Designing a minibinder for the bacterial UPF0235 protein Pan54_28360

Target sequence: MGRLHLKVVPSSSRDQIVGWLGEALKIKVKAPPEKGKANASVIELIATKLNIPRESMSLISGETSPVKVIEIQGVDNPQLKQRVEDALNSI

Starting binder sequence: MSPRKRRIVDVYIALVRRRGKDPVGFPPPSPAFQRRLRRALRRRGLTATTDDLGDAIDEYKSEQVDAQ

In silico complex, binder last:
């Protein structure tokens, strides 16, 4: 089980995993912040870019905040960091 | 943020707030909004391309989130 700490910029020009901001992964999504739309887009972007099943991910903190934590089953923190690095290099 | 980008952002914020909207949550500017934004900037002696507007606004939103 791993945890991904995020800072999320909603209503951006595109969906993007930007890079690390300290211990947080900075993410931009086009979706607006209202009604969980940004949260859904964040989950989808992580699932796609890091090759992680959507079903293994839970938003455990930051439902209404740009500062969020996602818990991921089946992937530990070192593996998460490696997947992030791989995604940043292929972008 | 550069002083030029800051000037673009200040005008953007003013226009979005006049609509009663949150500048961070506001969608990326439509073509019509961009024309209004450029017109407002020209009145203040500043010209900007579409890319200049997008870059400045995205950077502003990013900085607001970073500060949280």

All structures and all shifts in binding described here are computed predictions, and none has been checked by experiment.

1. Problem: The starting binder is the first parent, the design a variant must beat. Its loop residue P27 only grazes target S11. What does P27N do? Solution: Predicted affinity decreases, and the change is dropped. The variant cannot be placed reliably on the target. Proline's rigid ring may help shape the starting loop.

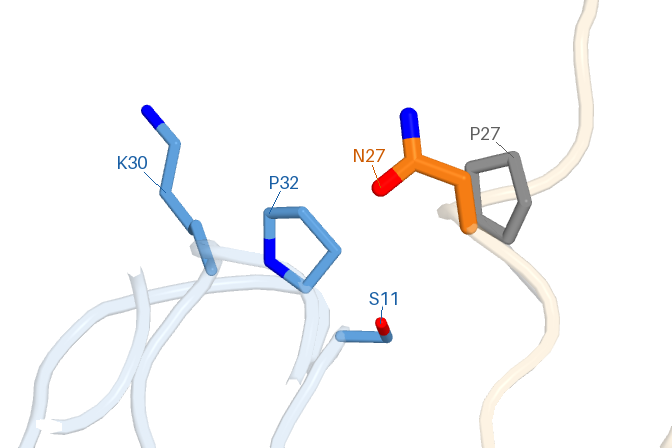
P27N near target S11, K30 and P32, with the old side chain gray, the new one orange and target residues blue. In every panel, a dashed line is a polar contact in that particular model; the description keeps to bonds found in a majority of the models.

2. Problem: In the binder's loop, P27 grazes target S11, P28 rests against it, and P29 has no consistent partner. How does P27N+P28W+P29H fare? Solution: It brings a large predicted gain and becomes the parent. W28 hydrogen-bonds to the backbone of target S11 and lies against S13. H29 contacts target S11 and K30 and bonds to the S12 backbone, while N27 merely brushes target S11 and P32. Binder D58 and K61 also gain contacts. Aromatic rings bearing NH groups plausibly suit this serine-rich target loop by offering both surface and hydrogen bonding, although no single change can be credited.

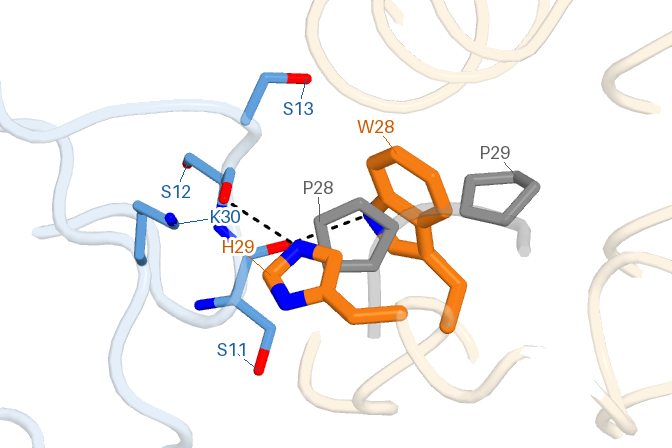
P28W and P29H with target S11, S12, S13 and K30.

3. Problem: Binder V24 brushes target P10, the G25 backbone hydrogen-bonds to target S11, and N27 skims target S11 and P32. What follows from V24I+G25E+N27A in this loop? Solution: The predicted effect is strongly negative, so the parent stays. No dependable bound structure emerges. Losing glycine's flexibility may distort the loop, but the other changes could contribute.

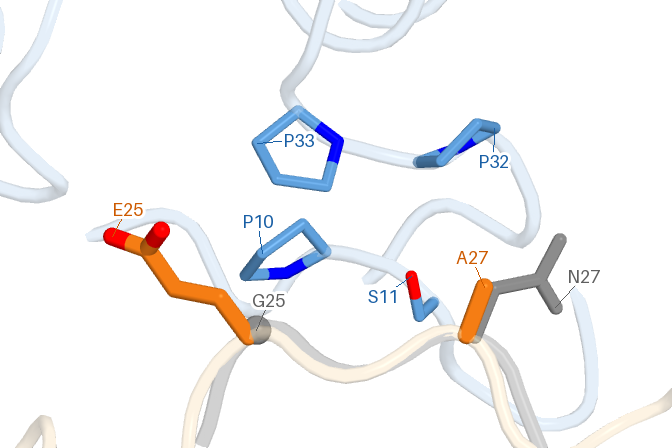
G25E and N27A with target P10, S11, P32 and P33.

4. Problem: D58, in the binder's third helix, sits against target S12 and S13 and hydrogen-bonds to both the backbone and side chain of S13. What is expected of D58H? Solution: A large predicted loss rules it out. The binding arrangement becomes uncertain. A compact carboxylate accepts hydrogen bonds well from backbone NH and hydroxyl groups, and histidine's ring probably cannot match that geometry.

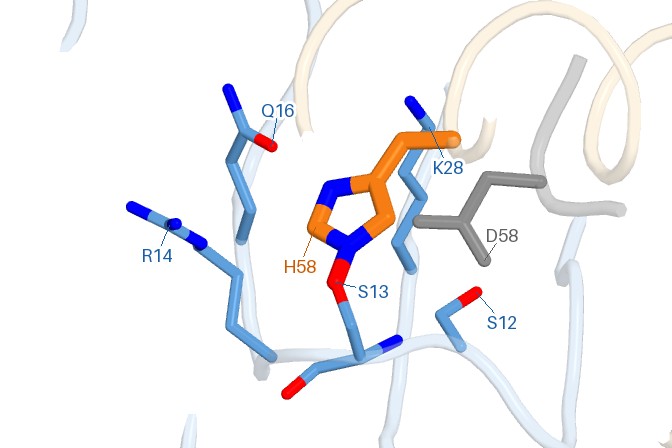
D58H with target S12, S13, R14, Q16 and K28.

5. Problem: Along the same helix, K61 lies against target V9 and bonds to the P10 and S11 backbone. V65 contacts target K7, V9 and P66. D66 touches target L21 and K26, forms a salt bridge with K26, and bonds through its backbone to K7. How does K61R+V65A+D66A compare? Solution: Predicted affinity decreases sharply, and the set is discarded. The model finds no convincing placement. The alanines remove nonpolar surface and a negative charge, a plausible cost that cannot be separated from the arginine's effect.

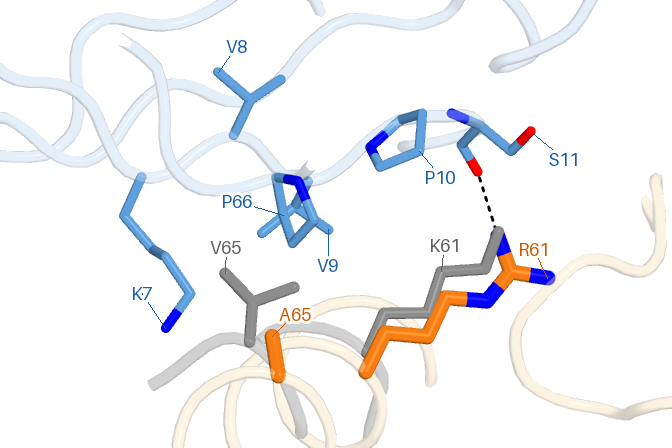
K61R and V65A with target K7, V8, V9, P10, S11 and P66.

6. Problem: Binder loop residue F26 has only glancing contact with target S11. What happens with F26R? Solution: It is predicted to be very damaging and is not kept. R26 still skims target S11, but binder H29 no longer rests on target K30, nor binder D66 on target K26. Phenylalanine may act indirectly, supporting the loop in a way that a charged side chain cannot.

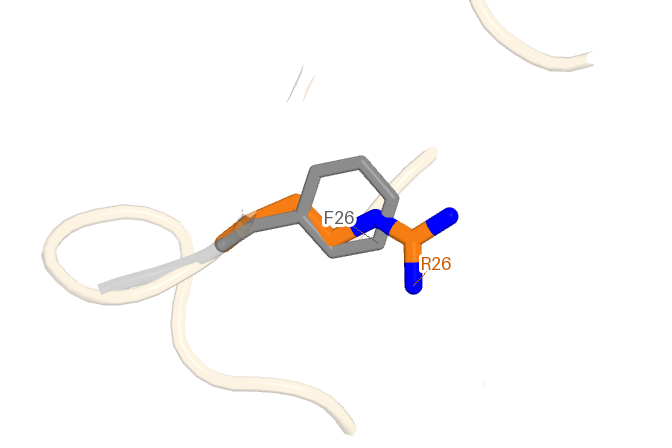
F26R, with no target residue near enough to be drawn.

7. Problem: V24 in the binder's loop lightly touches target P10. What is the effect of V24M? Solution: The parent stands, as the predicted loss is large. M24 keeps the light touch, yet binder V65 loses target P66, and binder D66 loses its bond to target K7 and its packing against K26. The longer side chain may shift how the binder sits, since local contacts offer no explanation.

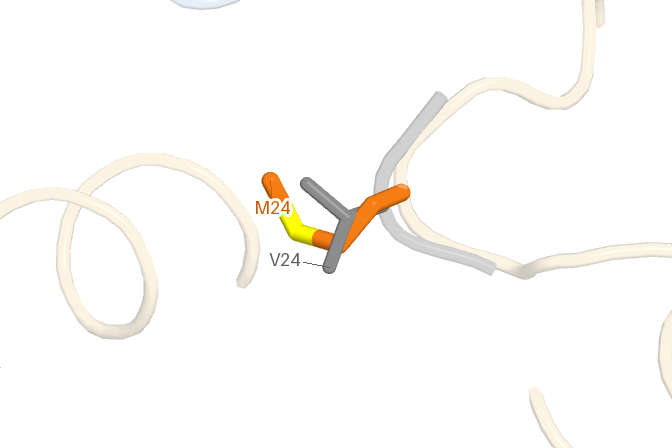
V24M, with no target residue within drawing range.

8. Problem: Binder F26 grazes target S11, D66 engages target K7, L21 and K26, and the terminal Q68 brushes target K7 and P66. What does F26I+D66N+Q68R do? Solution: The predicted effect is heavily negative, and none of it carries forward. No trustworthy complex is obtained. Neutral asparagine cannot form the salt bridge to target K26, which may be part of the cause.

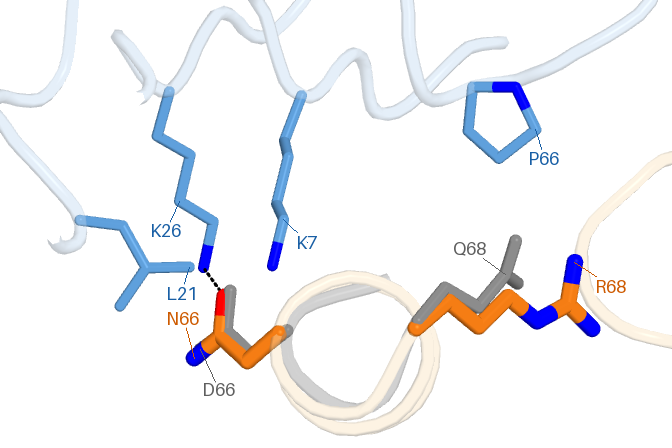
D66N and Q68R with target K7, L21, K26 and P66.

9. Problem: Binder H29 meets target S11, S12 and K30, while binder S62 hydrogen-bonds to target K26 and D66 pairs with that lysine's charge. How does H29F+S62T+D66N perform? Solution: Predicted affinity decreases greatly, leaving the parent in place. The new contacts cannot be assigned with confidence. Removing histidine's ring nitrogens, adding a branch at position 62 and neutralizing position 66 could each disturb polar pairing.

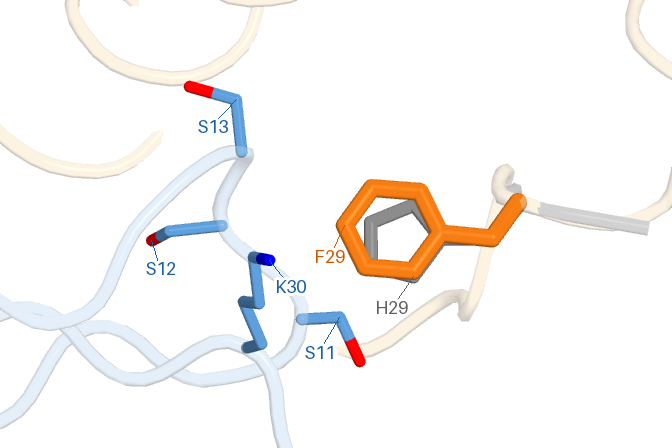
H29F with target S11, S12, S13 and K30.

10. Problem: Binder W28 contacts target S11 and S13, D58 holds target S12 and S13, and K61 reaches target V9, P10 and S11. What comes of W28F+D58E+K61R? Solution: The combination is predicted to be highly damaging and is set aside. No clear binding mode is found. Each change preserves chemical class, but phenylalanine lacks tryptophan's NH and the charged replacements are longer, so exact hydrogen-bond geometry probably matters here.

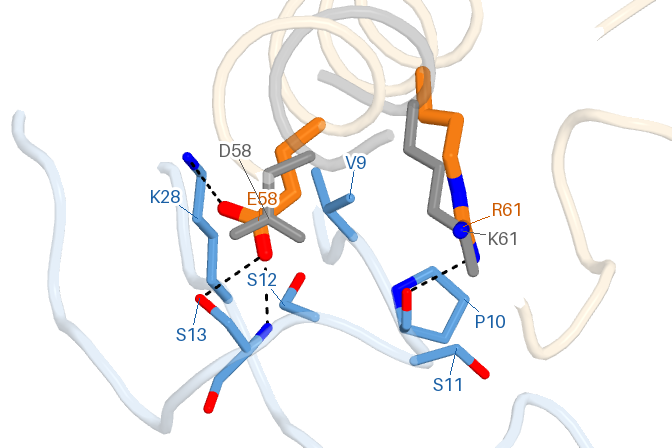
D58E and K61R with target V9, P10, S11, S12, S13 and K28.

11. Problem: I13, in the binder's first helix, has no lasting contact with the target. What does I13L do? Solution: Predicted affinity increases, and this variant becomes the parent. L13 also stays clear of the target, and binder D66 stops packing against target K26 while keeping the salt bridge. The contacts do not explain the gain. Leucine favors helices more than isoleucine does and may steady the fold.

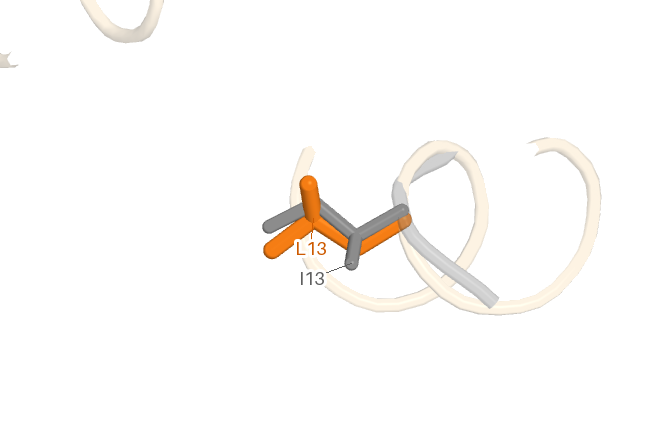
I13L, with no target residue close enough to appear.

12. Problem: On the binder's third helix, D58 engages target S12 and S13, S62 bonds to target K26, and D66 meets target K7, L21 and K26. What results from D58Y+S62W+D66Y? Solution: There is a large predicted loss, and the parent is retained. The binder docks differently, with Y58 on target V9, P10 and P66, W62 on target V67, and Y66 just reaching that valine. The aromatic packing apparently fails to replace the original polar network.

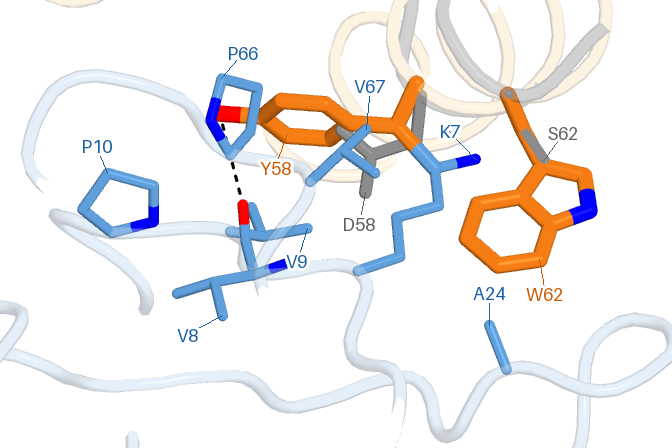
S62W and D58Y, with the parent superimposed on the variant's pose, near target residues including V9, P10, P66 and V67.

13. Problem: The backbone of binder loop residue G25 hydrogen-bonds to target S11. How does G25A fare? Solution: The predicted effect is negative, so glycine stays. A25 keeps the bond, leaving no obvious cause among the contacts. The loop may need a conformation that glycine adopts most easily, which would also fit trial 3.

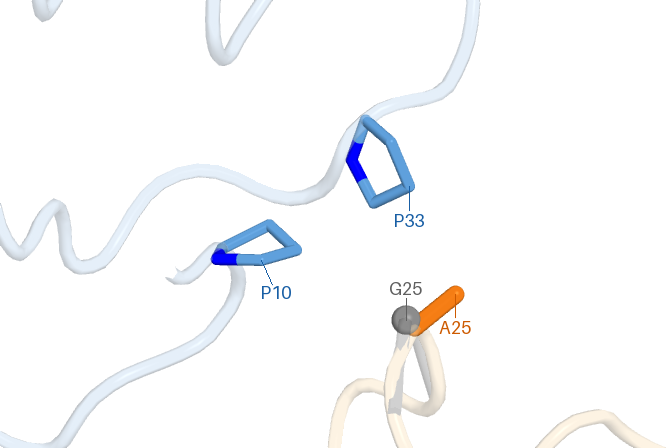
G25A with target P10 and P33.

14. Problem: Binder H29 contacts target S11, S12 and K30, K61 contacts target V9 through S11, and D66 contacts target K7, L21 and K26. What is expected of H29K+K61R+D66E? Solution: A steep predicted loss eliminates the set. The model cannot settle on a reliable complex. Lysine at position 29 might repel target K30, and the other changes might misplace their charges. Every set containing K61R has done badly, but none isolates it.

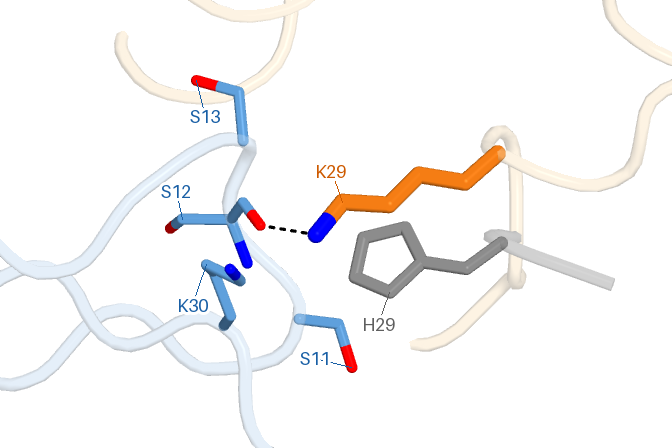
H29K with target S11, S12, S13 and K30.

15. Problem: Binder F26 and N27 both skim target S11, N27 also skims target P32, and K61 rests on target V9 while bonding to the neighboring backbone. What does F26N+N27L+K61Y do? Solution: It is predicted to be severely damaging and is dropped. Its position on the target is unresolved. Tyrosine probably cannot reproduce the bonds of lysine's ammonium group, and the loop changes may add to the cost.

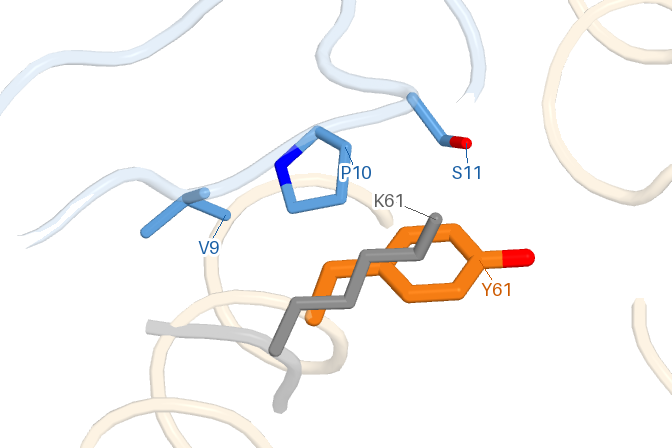
K61Y with target V9, P10 and S11.

16. Problem: Binder H29 meets target S11, S12 and K30, S62 bonds to target K26, and V65 nestles against target K7, V9 and P66. How does H29M+S62D+V65I compare? Solution: Predicted affinity decreases markedly, and the parent remains. D62 forms salt bridges with target K26 and K28, and I65 keeps valine's partners. However, M29 retains only target K30, and binder D66 loses its backbone bond to target K7. The added charge pairing seemingly cannot offset what is lost.

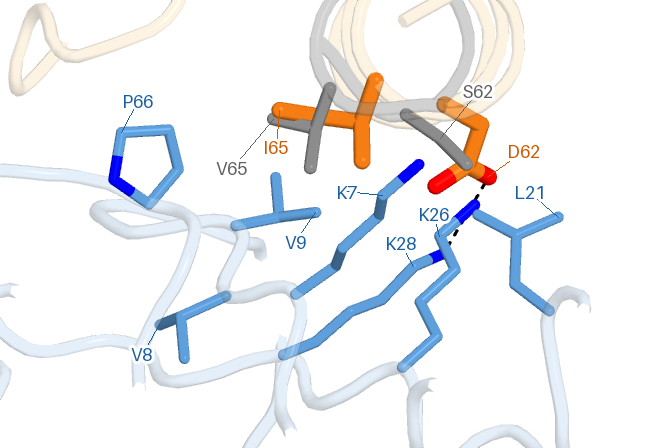
V65I and S62D with target K7, V8, V9, L21, K26, K28 and P66.

17. Problem: Binder H29 lies against target S11 and K30 and hydrogen-bonds to the S12 backbone. What happens with H29N alone? Solution: The predicted loss is large, so histidine stays. N29 preserves the hydrogen bond but gives up the packing against target S11 and K30. This suggests that the bond is not enough and that the ring's surface matters.

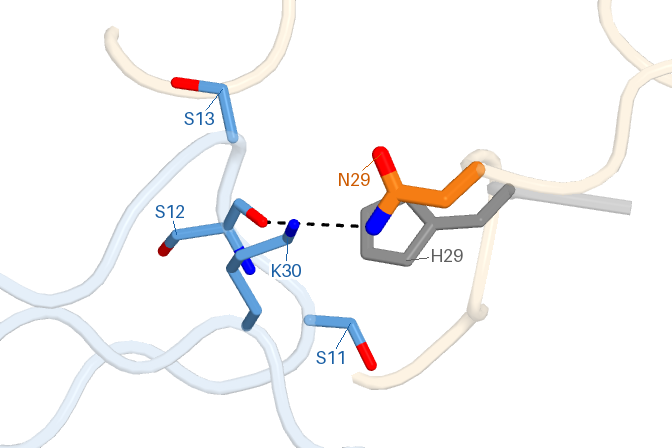
H29N with target S11, S12, S13 and K30.

The best design overall comes from trial 11. It carries I13L+P27N+P28W+P29H, with a confidently modelled interface and a large predicted gain over the start.

Final binder sequence: MSPRKRRIVDVYLALVRRRGKDPVGFNWHSPAFQRRLRRALRRRGLTATTDDLGDAIDEYKSEQVDAQ

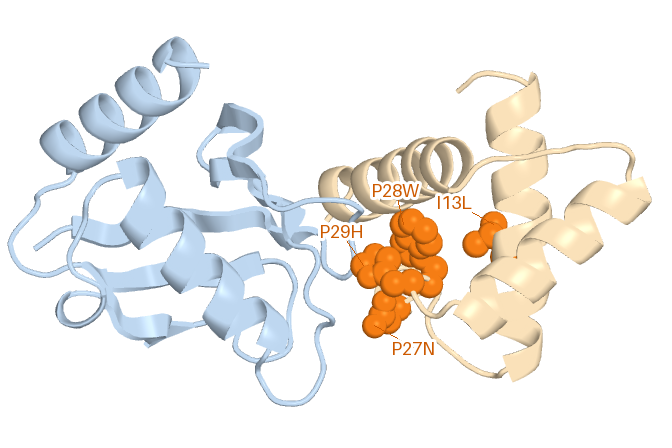
The whole final complex, with the target pale blue, the binder pale orange and side chains that differ from the start as orange spheres.

The predictions favor a binder that grips the target's P10 to S13 loop with closely fitted hydrogen bonds, many of them to its backbone. On the binder, that means glycine at 25, rings capable of hydrogen bonding at 28 and 29 (tryptophan and histidine), a short carboxylate at 58 and lysine at 61. Against the target's strands, the favored design offers a small hydroxyl at 62 and aspartate at 66 for target K26, plus a compact nonpolar side chain at 65 for target K7, V9 and the nearby loop residue P66. Binder positions 28, 61, 62, 65 and 66 are changed only in combinations, so their individual preferences are less certain.

Binder residues with little or no target contact also matter, and the predictions favor L13, V24 and F26. They argue against adding a side chain at 25, giving up the histidine ring at 29, or covering the third helix's polar sites with aromatics. Neither preserving charge nor adding salt bridges ensures a predicted gain against this target.